What makes a better nanobody against a 3H domain-containing protein

The target is a 3H domain-containing protein from the Terrabacteria group: MHRSTVAVRHGTDNETIADELNLIVDLGATVLDVTVEHPLYGELTAKLQVSSRAEVAQFVHKMQELQAEPLSVLTDGYHLHTIEAPTNEVMGAVRDALRQAGYLAE

The starting nanobody, numbered sequentially rather than by an antibody scheme, is: QVQLQESGGGSVQAGGSLKLSCAASGRTDSFIGTGWFRQAPGQDREFVATILFLDITGYADSVKGRFTISRDNAKNTGYLQMNSLKPEDTAVYYCAAIRYGRSPPGLEADYWGQGTQVTVSS

Predicted structure:
Amino acid sequence: MHRSTVAVRHGTDNETIADELNLIVDLGATVLDVTVEHPLYGELTAKLQVSSRAEVAQFVHKMQELQAEPLSVLTDGYHLHTIEAPTNEVMGAVRDALRQAGYLAE
Amino acid sequence: QVQLQESGGGSVQAGGSLKLSCAASGRTDSFIGTGWFRQAPGQDREFVATILFLDITGYADSVKGRFTISRDNAKNTGYLQMNSLKPEDTAVYYCAAIRYGRSPPGLEADYWGQGTQVTVSS
Repeated sequence: MHRSTVAVRHGTDNETIADELNLIVDLGATVLDVTVEHPLYGELTAKLQVSSRAEVAQFVHKMQELQAEPLSVLTDGYHLHTIEAPTNEVMGAVRDALRQAGYLAE
Repeated sequence: QVQLQESGGGSVQAGGSLKLSCAASGRTDSFIGTGWFRQAPGQDREFVATILFLDITGYADSVKGRFTISRDNAKNTGYLQMNSLKPEDTAVYYCAAIRYGRSPPGLEADYWGQGTQVTVSS
């Protein structure tokens, strides 16, 4: 298993959040967490551990039930993910998919 | 009304451990988490750790790897496990409710407890 951190930026609406996460899990990778940098509280990290569309849907539904804003609202859409993939080829495909969707923060 | 009460402070030798508790009572529907802060004499109050909804956590750099924040929702109680304590950790520790503020990056601490003293001797 290979782990890498990717930086992304996109809108904070639930549809865009689900689209980003589904791009990653559809390629066979797992999103382990989301992290934002807060000027007062430092790195704020949520554990996700999502590896399927069903788990992505559960996460988005939970946010909606709690009326929770995603962490990236605090940072104008910027956030980090730790991604776990079975091979470097899958990791590269994930980065390419995020880039093509316009989500990769380079 | 939210009321917070800290407990678990005390004295310990360097390298030791303490576990602080923050019991919440009253209406908790207006805040998204809890945080721990500390203040040594002559110093500003500084952030230590926070735990928010969805188990989002954050730690000050000075305590990362040594302190762990957690909560028990059934008891409306948060905890701060402090390991590998150093004399520099000596302070009054406060818990507070965290809520969204009016403007980005809008996370505000409110409803402060009275504090619990932690003293770490060499």

All structures and binding effects described here are computed, and none has been measured.

1. What do Phe53Ile and Leu107Val do to the starting nanobody? Phe53, in CDR2, rests against the target's Ala68. Leu107, in CDR3, touches the target's His38, Tyr41 and Leu74 and makes a backbone hydrogen bond to Tyr41. The mutant is expected to be a weaker binder and has no reliable predicted pose. Both side chains shrink, so either may fall short of its partners.

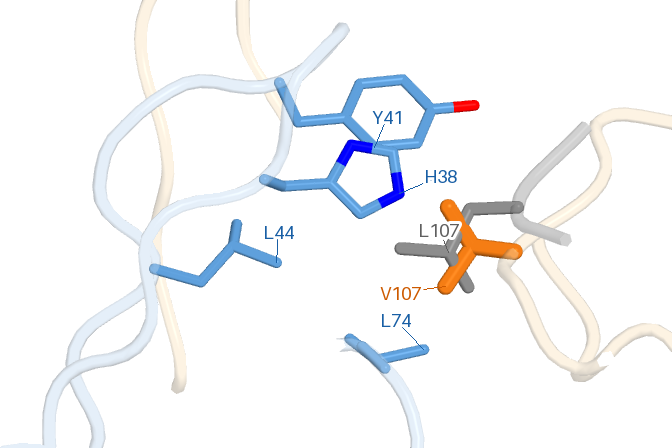
Leu107Val beside the target's His38, Tyr41 and Leu74, with the old side chain gray, the new one orange and target residues blue. Throughout, dashed lines are the polar contacts of just the one model drawn; the description keeps to bonds found in a majority of the models.

2. How does the nanobody respond to Tyr100Trp and Leu107Tyr? Both lie in CDR3, Tyr100 against the target's Glu69 and Leu107 against its His38, Tyr41 and Leu74. A weaker binder is expected, and its placement is uncertain. A tyrosine ring may be too bulky for the leucine's site, though the two mutations cannot be separated here.

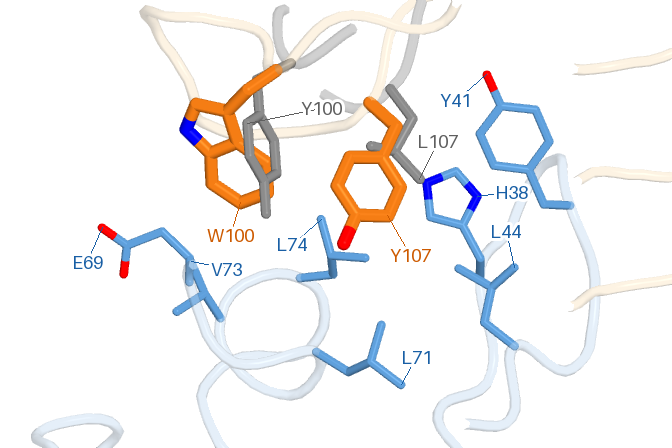
Leu107Tyr and Tyr100Trp near the target's His38, Tyr41, Glu69 and Leu74.

3. What if Pro105Tyr accompanies Leu107Val? Pro105, in CDR3, makes a backbone hydrogen bond to the target's His38, a residue that Leu107 also touches. This mutant is expected to bind more weakly, with no clear docking position. Valine's shorter reach or the loss of proline's rigidity could be responsible.

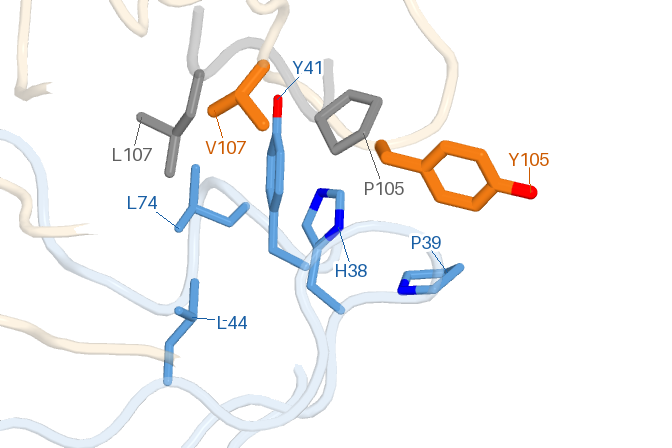
Leu107Val and Pro105Tyr near the target's His38, Pro39 and Tyr41.

4. What follows from Thr57Val and Gly58Leu in CDR2? Thr57 hydrogen-bonds backbone to backbone with Thr45 in a target strand, while Gly58 grazes the target's Tyr41, Glu43 and Leu44. The expected result is a weaker binder without a dependable pose. Valine is about the size of threonine, so crowding at position 58 seems the likelier cause.

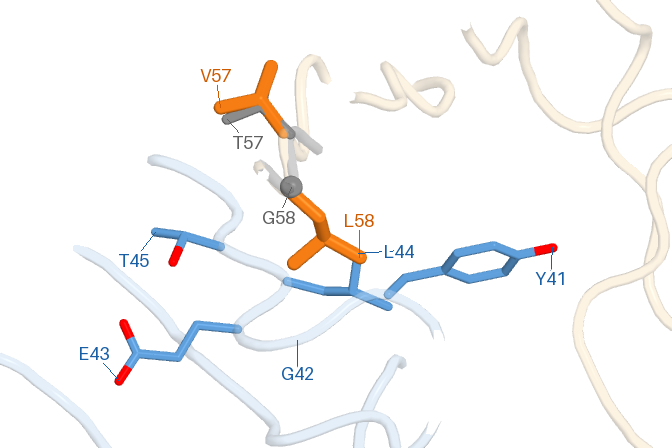
Gly58Leu and Thr57Val, overlaid on the parent pose, beside the target's Tyr41, Glu43, Leu44 and Thr45.

5. How do Pro105Lys and Ala109Phe affect CDR3? Pro105 has its backbone bond to the target's His38, and Ala109 lies at the edge of the target's Tyr41. The pair is expected to give a weaker binder, whose position cannot be modelled with confidence. A flexible lysine and a large ring might each disturb the loop.

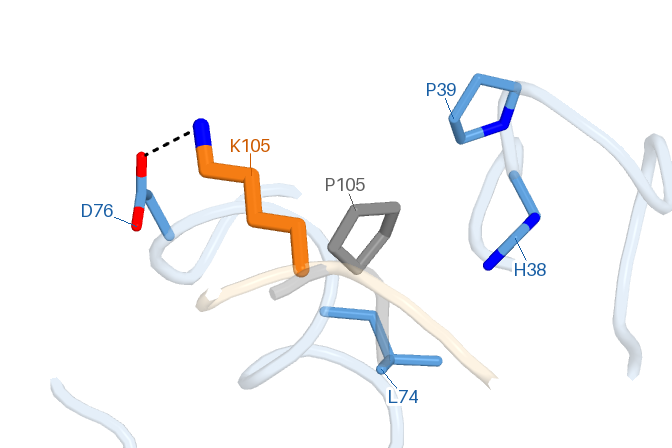
Pro105Lys near the target's His38, Pro39, Leu74 and Asp76.

6. What comes of Gly58Asp with Leu107Ile? Gly58 skims the target's Tyr41, Glu43 and Leu44, and Leu107 sits against its His38, Tyr41 and Leu74. The mutant is expected to be a weaker binder, and no convincing pose emerges. Aspartate would bring negative charge near the target's Glu43, while isoleucine branches closer to the backbone than leucine and may fit less well.

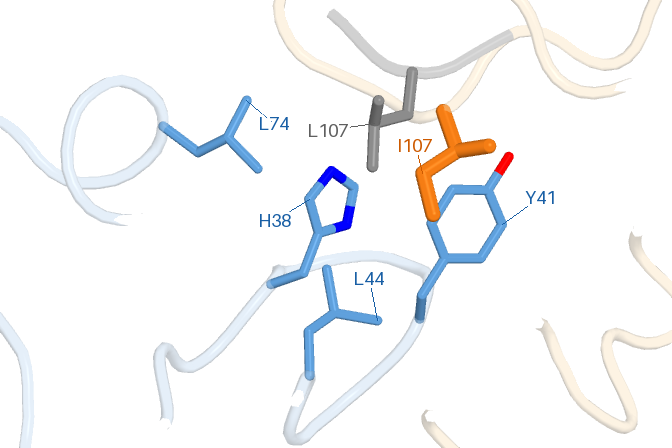
Leu107Ile, overlaid on the parent pose, among the target's His38, Tyr41, Leu44 and Leu74.

7. What happens with Ile56Trp and Tyr100Trp? Ile56, in CDR2, touches the target's Leu44, Ala46 and Leu71, and Tyr100 touches its Glu69. This mutant is expected to be a much stronger binder and becomes the parent sequence. Trp56 keeps the old contacts and adds the target's Val34, Thr35, Val36 and Thr45. Trp100 extends to the target's Leu71 and Leu74, and the nanobody's Phe53 also reaches Leu71. The broad rings probably bury more of the hydrophobic surface between strand and helix, though their separate contributions are unknown.

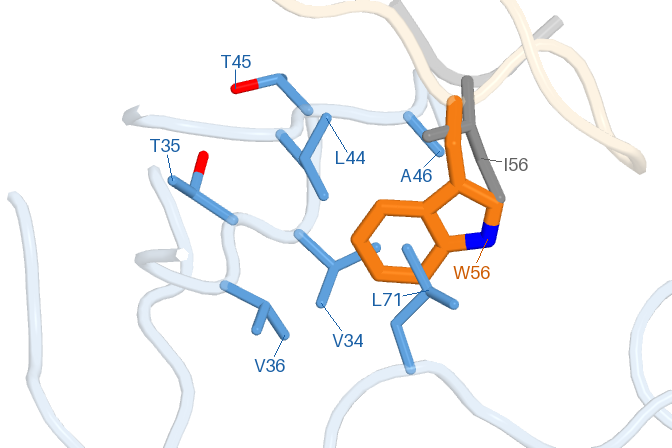
Ile56Trp among the target's Val34, Val36, Leu44, Ala46 and Leu71.

8. What is the effect of Trp56Ile with Pro105Gly? Trp56 spans the target's strands and Leu71, while Pro105 now only brushes the target's Leu74. A much weaker binder is expected. Gly105 makes a backbone hydrogen bond to the target's His38, but Ile56 misses its Val34, Thr35 and Val36, and the nanobody's Phe53 and Trp100 both lose Leu71. The large ring may therefore help position its neighbors, although glycine could also loosen CDR3.

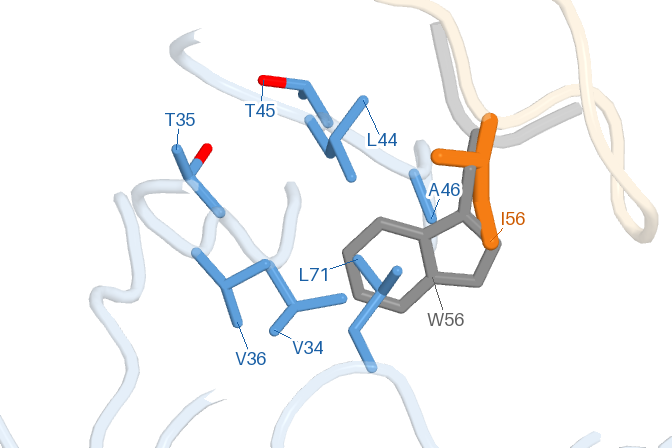
Trp56Ile among the target's Val34, Val36, Leu44, Ala46 and Leu71.

9. Where do Ile98Thr and Ala109Pro lead? Both CDR3 residues make only glancing contact with the target's Tyr41. The mutant is expected to be a far weaker binder and lacks a trustworthy pose. Such light contacts do not explain the drop, so the cause may lie in the loop's own packing.

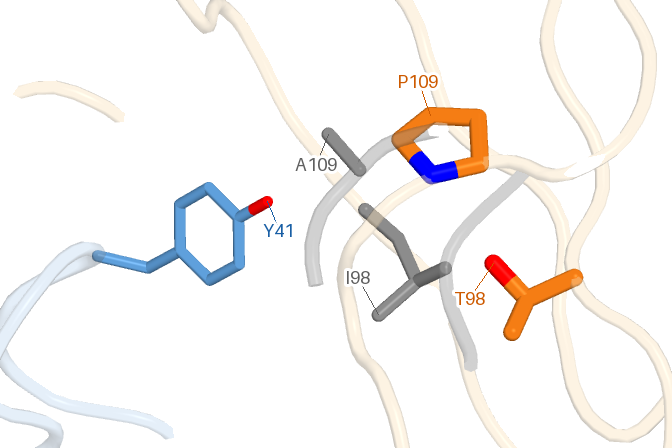
Ile98Thr and Ala109Pro beside the target's Tyr41.

10. What about Thr57Leu together with Ala109Pro? Thr57 pairs its backbone with the target's Thr45 and also offers its hydroxyl to that residue's backbone. Ala109 grazes the target's Tyr41. Expected to be a stronger binder, this mutant becomes the parent sequence. Leu57 keeps the backbone pairing, so the hydroxyl appears dispensable, and Pro109 brushes the target's Leu40 and Tyr41. The nanobody's Pro105 gains the target's His38 and Pro39, and Leu107 gains Leu71, while framework Phe37 loses Tyr41. Proline may steady CDR3, and its acceptance here makes Ile98Thr the main suspect in mutant 9.

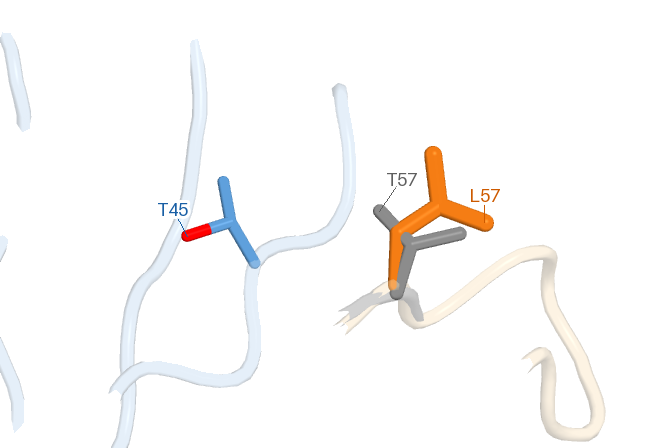
Thr57Leu beside the target's Thr45.

11. How does CDR2 take Leu54Ile and Asp55Asn? Leu54 lies against Lys62 and Leu66 on a target helix, and Asp55 has slight contact with the target's Thr45 and Ala46. Despite the conservative chemistry, a much weaker binder is expected, with no settled pose. Leucine's shape may matter against the helix, or aspartate may support the CDR2 turn.

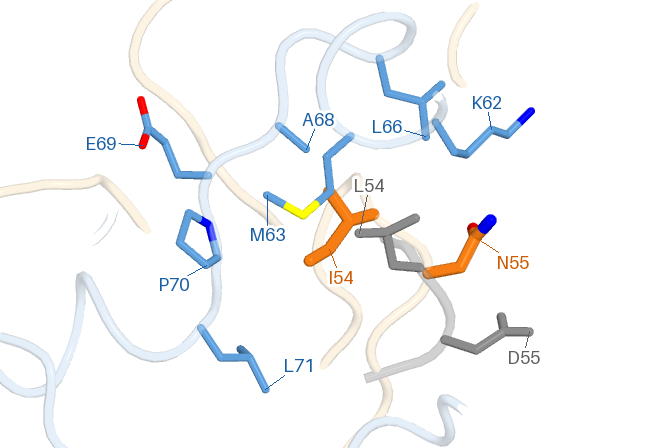
Leu54Ile and Asp55Asn near the target's Lys62, Met63, Leu66 and Leu71.

12. What do Asp55Gly and Pro104Val change? Asp55 skims the target's Thr45 and Ala46, and Pro104, in CDR3, has no lasting contact with the target. The mutant is expected to be a weaker binder. Gly55 skims the same residues and Val104 stays clear, so the contacts offer no explanation. Either mutation could make its loop more flexible.

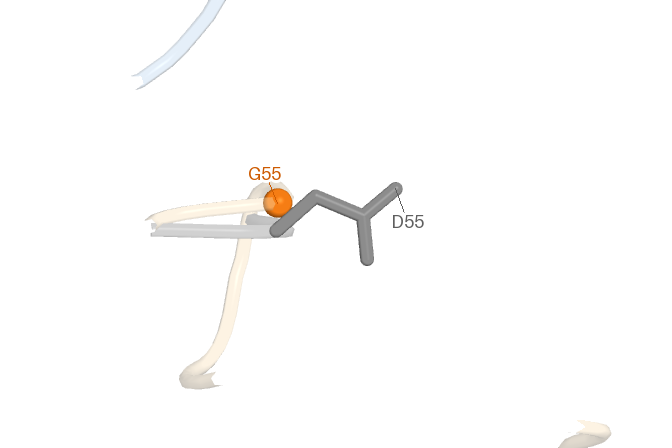
Asp55Gly, with no target residue close enough to be drawn.

13. How do Trp100Tyr and Pro104Thr fare? Trp100 covers the target's Glu69, Leu71, Val73 and Leu74, while Pro104 stays off the interface. The expectation is a weaker binder. Tyr100 only grazes the target's Glu69 and Leu71, Thr104 makes no stable contact, and the nanobody's Leu107 loses Leu71. The smaller ring probably covers this hydrophobic patch less well, although the loss of Pro104, shared with mutant 12, may contribute.

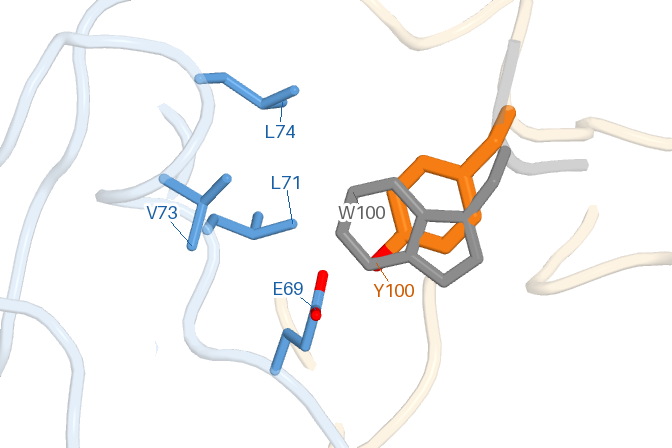
Trp100Tyr beside the target's Glu69, Leu71, Val73 and Leu74.

14. What results from Thr50Arg and Leu54Trp in CDR2? Thr50 rests on the target's Tyr41, and Leu54 on its Lys62 and Leu66. This mutant is expected to be a far weaker binder and cannot be placed reliably. Both replacements are much larger and may overfill their sites, and arginine could also bury a charge.

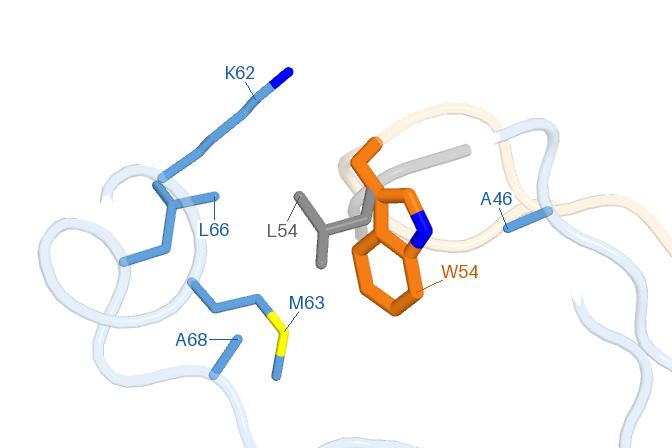
Leu54Trp, overlaid on the parent pose, near the target's Lys62, Met63, Leu66 and Ala68.

15. What do Trp56Tyr and Tyr59Gln bring to CDR2? Trp56 contacts the target's Val34, Val36, Leu44, Thr45, Ala46 and Leu71, and Tyr59 lightly touches its Tyr41 and Glu43. A stronger binder is expected, and this becomes the parent sequence. Tyr56 keeps the tryptophan's contacts except Val36, and Gln59 grazes only Tyr41. Either ring seems able to fill the site at position 56, but the contacts do not explain the gain, which could come from either mutation.

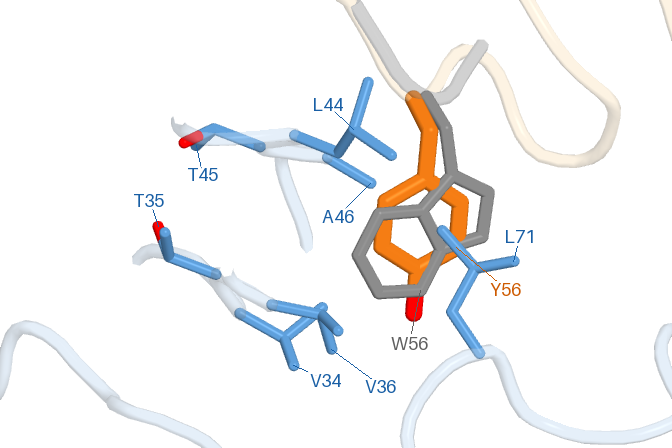
Trp56Tyr among the target's Val34, Val36, Leu44, Ala46 and Leu71.

16. What if Thr50Asn is paired with Asp55Asn? Thr50 sits against the target's Tyr41, and Asp55 at the margin of its Thr45 and Ala46. The mutant is expected to be a much weaker binder, with no well-defined pose. Asparagine lacks threonine's methyl group, which may suit the tyrosine ring. Every replacement of Asp55 has also accompanied a predicted loss, though always alongside another mutation.

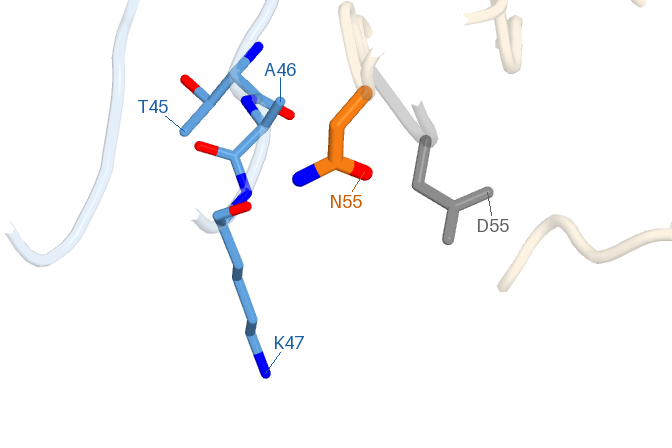
Asp55Asn, overlaid on the parent pose, near the target's Thr45, Ala46 and Lys47.

17. What follows from Tyr56Ile and Pro105Gly? Tyr56 touches the target's Val34, Leu44, Thr45, Ala46 and Leu71, and Pro105 brushes its Leu74. Here a far weaker binder is expected. Gly105 still brushes Leu74, but Ile56 gives up Val34 and Thr45. The nanobody's Leu52 loses the target's Leu44, and Phe53 and Trp100 lose Leu71. A new salt bridge from framework Lys64 to the target's Glu43 apparently cannot make up for the lost hydrophobic packing.

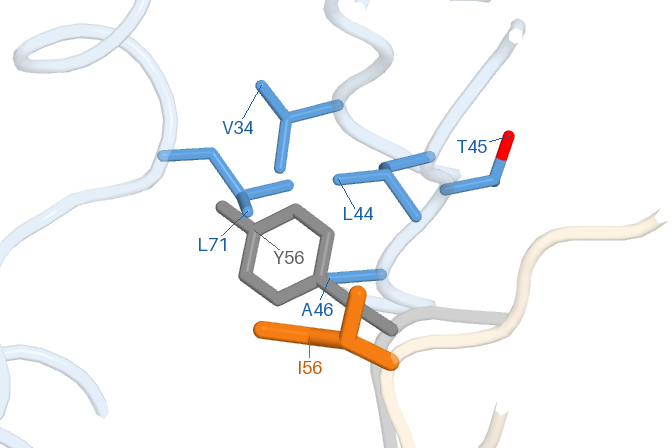
Tyr56Ile among the target's Val34, Leu44, Thr45, Ala46 and Leu71.

18. How do Phe53Trp and Tyr56Ile work together? Phe53 lies on the target's Ala68 and Leu71, and Tyr56 bridges its strands and Leu71. The mutant is expected to be a much weaker binder. Trp53 trades Leu71 for the target's Glu69, and Ile56 keeps only Leu44, Ala46 and Leu71. The nanobody's Leu52 loses Leu44, Trp100 loses Leu71, and Leu107 loses its hydrogen bond to Tyr41. Similar packing losses now appear with Pro105 intact, pointing to the missing ring at position 56 as the common cause.

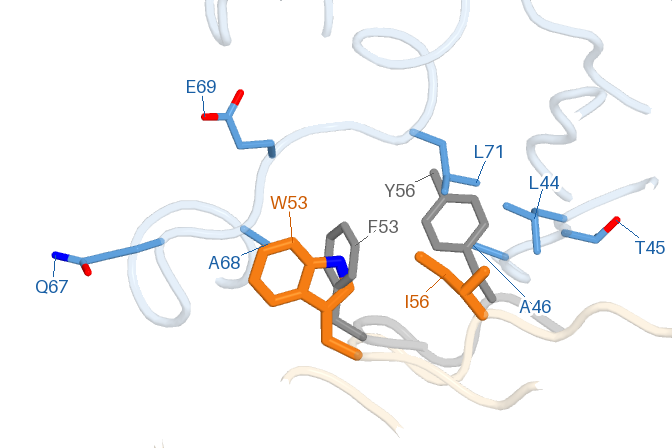
Tyr56Ile and Phe53Trp near the target's Leu44, Ala46, Ala68, Glu69 and Leu71.

The best design overall is mutant 15, carrying Ile56Tyr, Thr57Leu, Tyr59Gln, Tyr100Trp and Ala109Pro relative to the start. It is expected to be a much stronger binder than the starting nanobody, and its interface is modelled with confidence.

Its sequence is: QVQLQESGGGSVQAGGSLKLSCAASGRTDSFIGTGWFRQAPGQDREFVATILFLDYLGQADSVKGRFTISRDNAKNTGYLQMNSLKPEDTAVYYCAAIRWGRSPPGLEPDYWGQGTQVTVSS

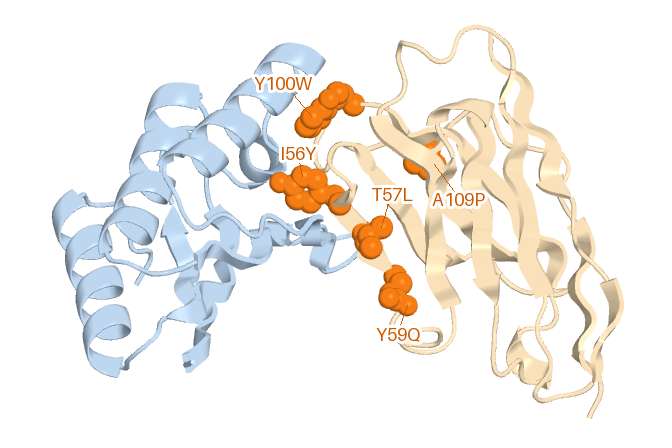
The whole final complex, with the target pale blue, the nanobody pale orange and the side chains that differ from the start as orange spheres.

Against this target, the predictions favor broad hydrophobic coverage around its Leu71 and Tyr41. The nanobody does best with an aromatic ring at position 56, reaching from the target's Val34 and Leu44 to Leu71, and with tryptophan at 100 over Leu71 and Leu74. Leu107 links those leucines to the target's His38 and Tyr41, and the nanobody's Phe47, Thr50 and Ile98 also surround Tyr41. In CDR2, Leu52 meets the target's Leu44, Phe53 its Ala68 and Leu71, and Leu54 its Lys62 and Leu66. Position 57 pairs with the target's Thr45 through the backbone and accepts leucine.

The predictions disfavor returning to isoleucine at nanobody position 56, reshaping Leu107, adding a side chain at Gly58, or enlarging Thr50 or Leu54. They also favor keeping Phe53, Asp55, Ile98, Pro104 and Pro105. Because every mutant carries a pair of mutations, each single-position preference remains an inference.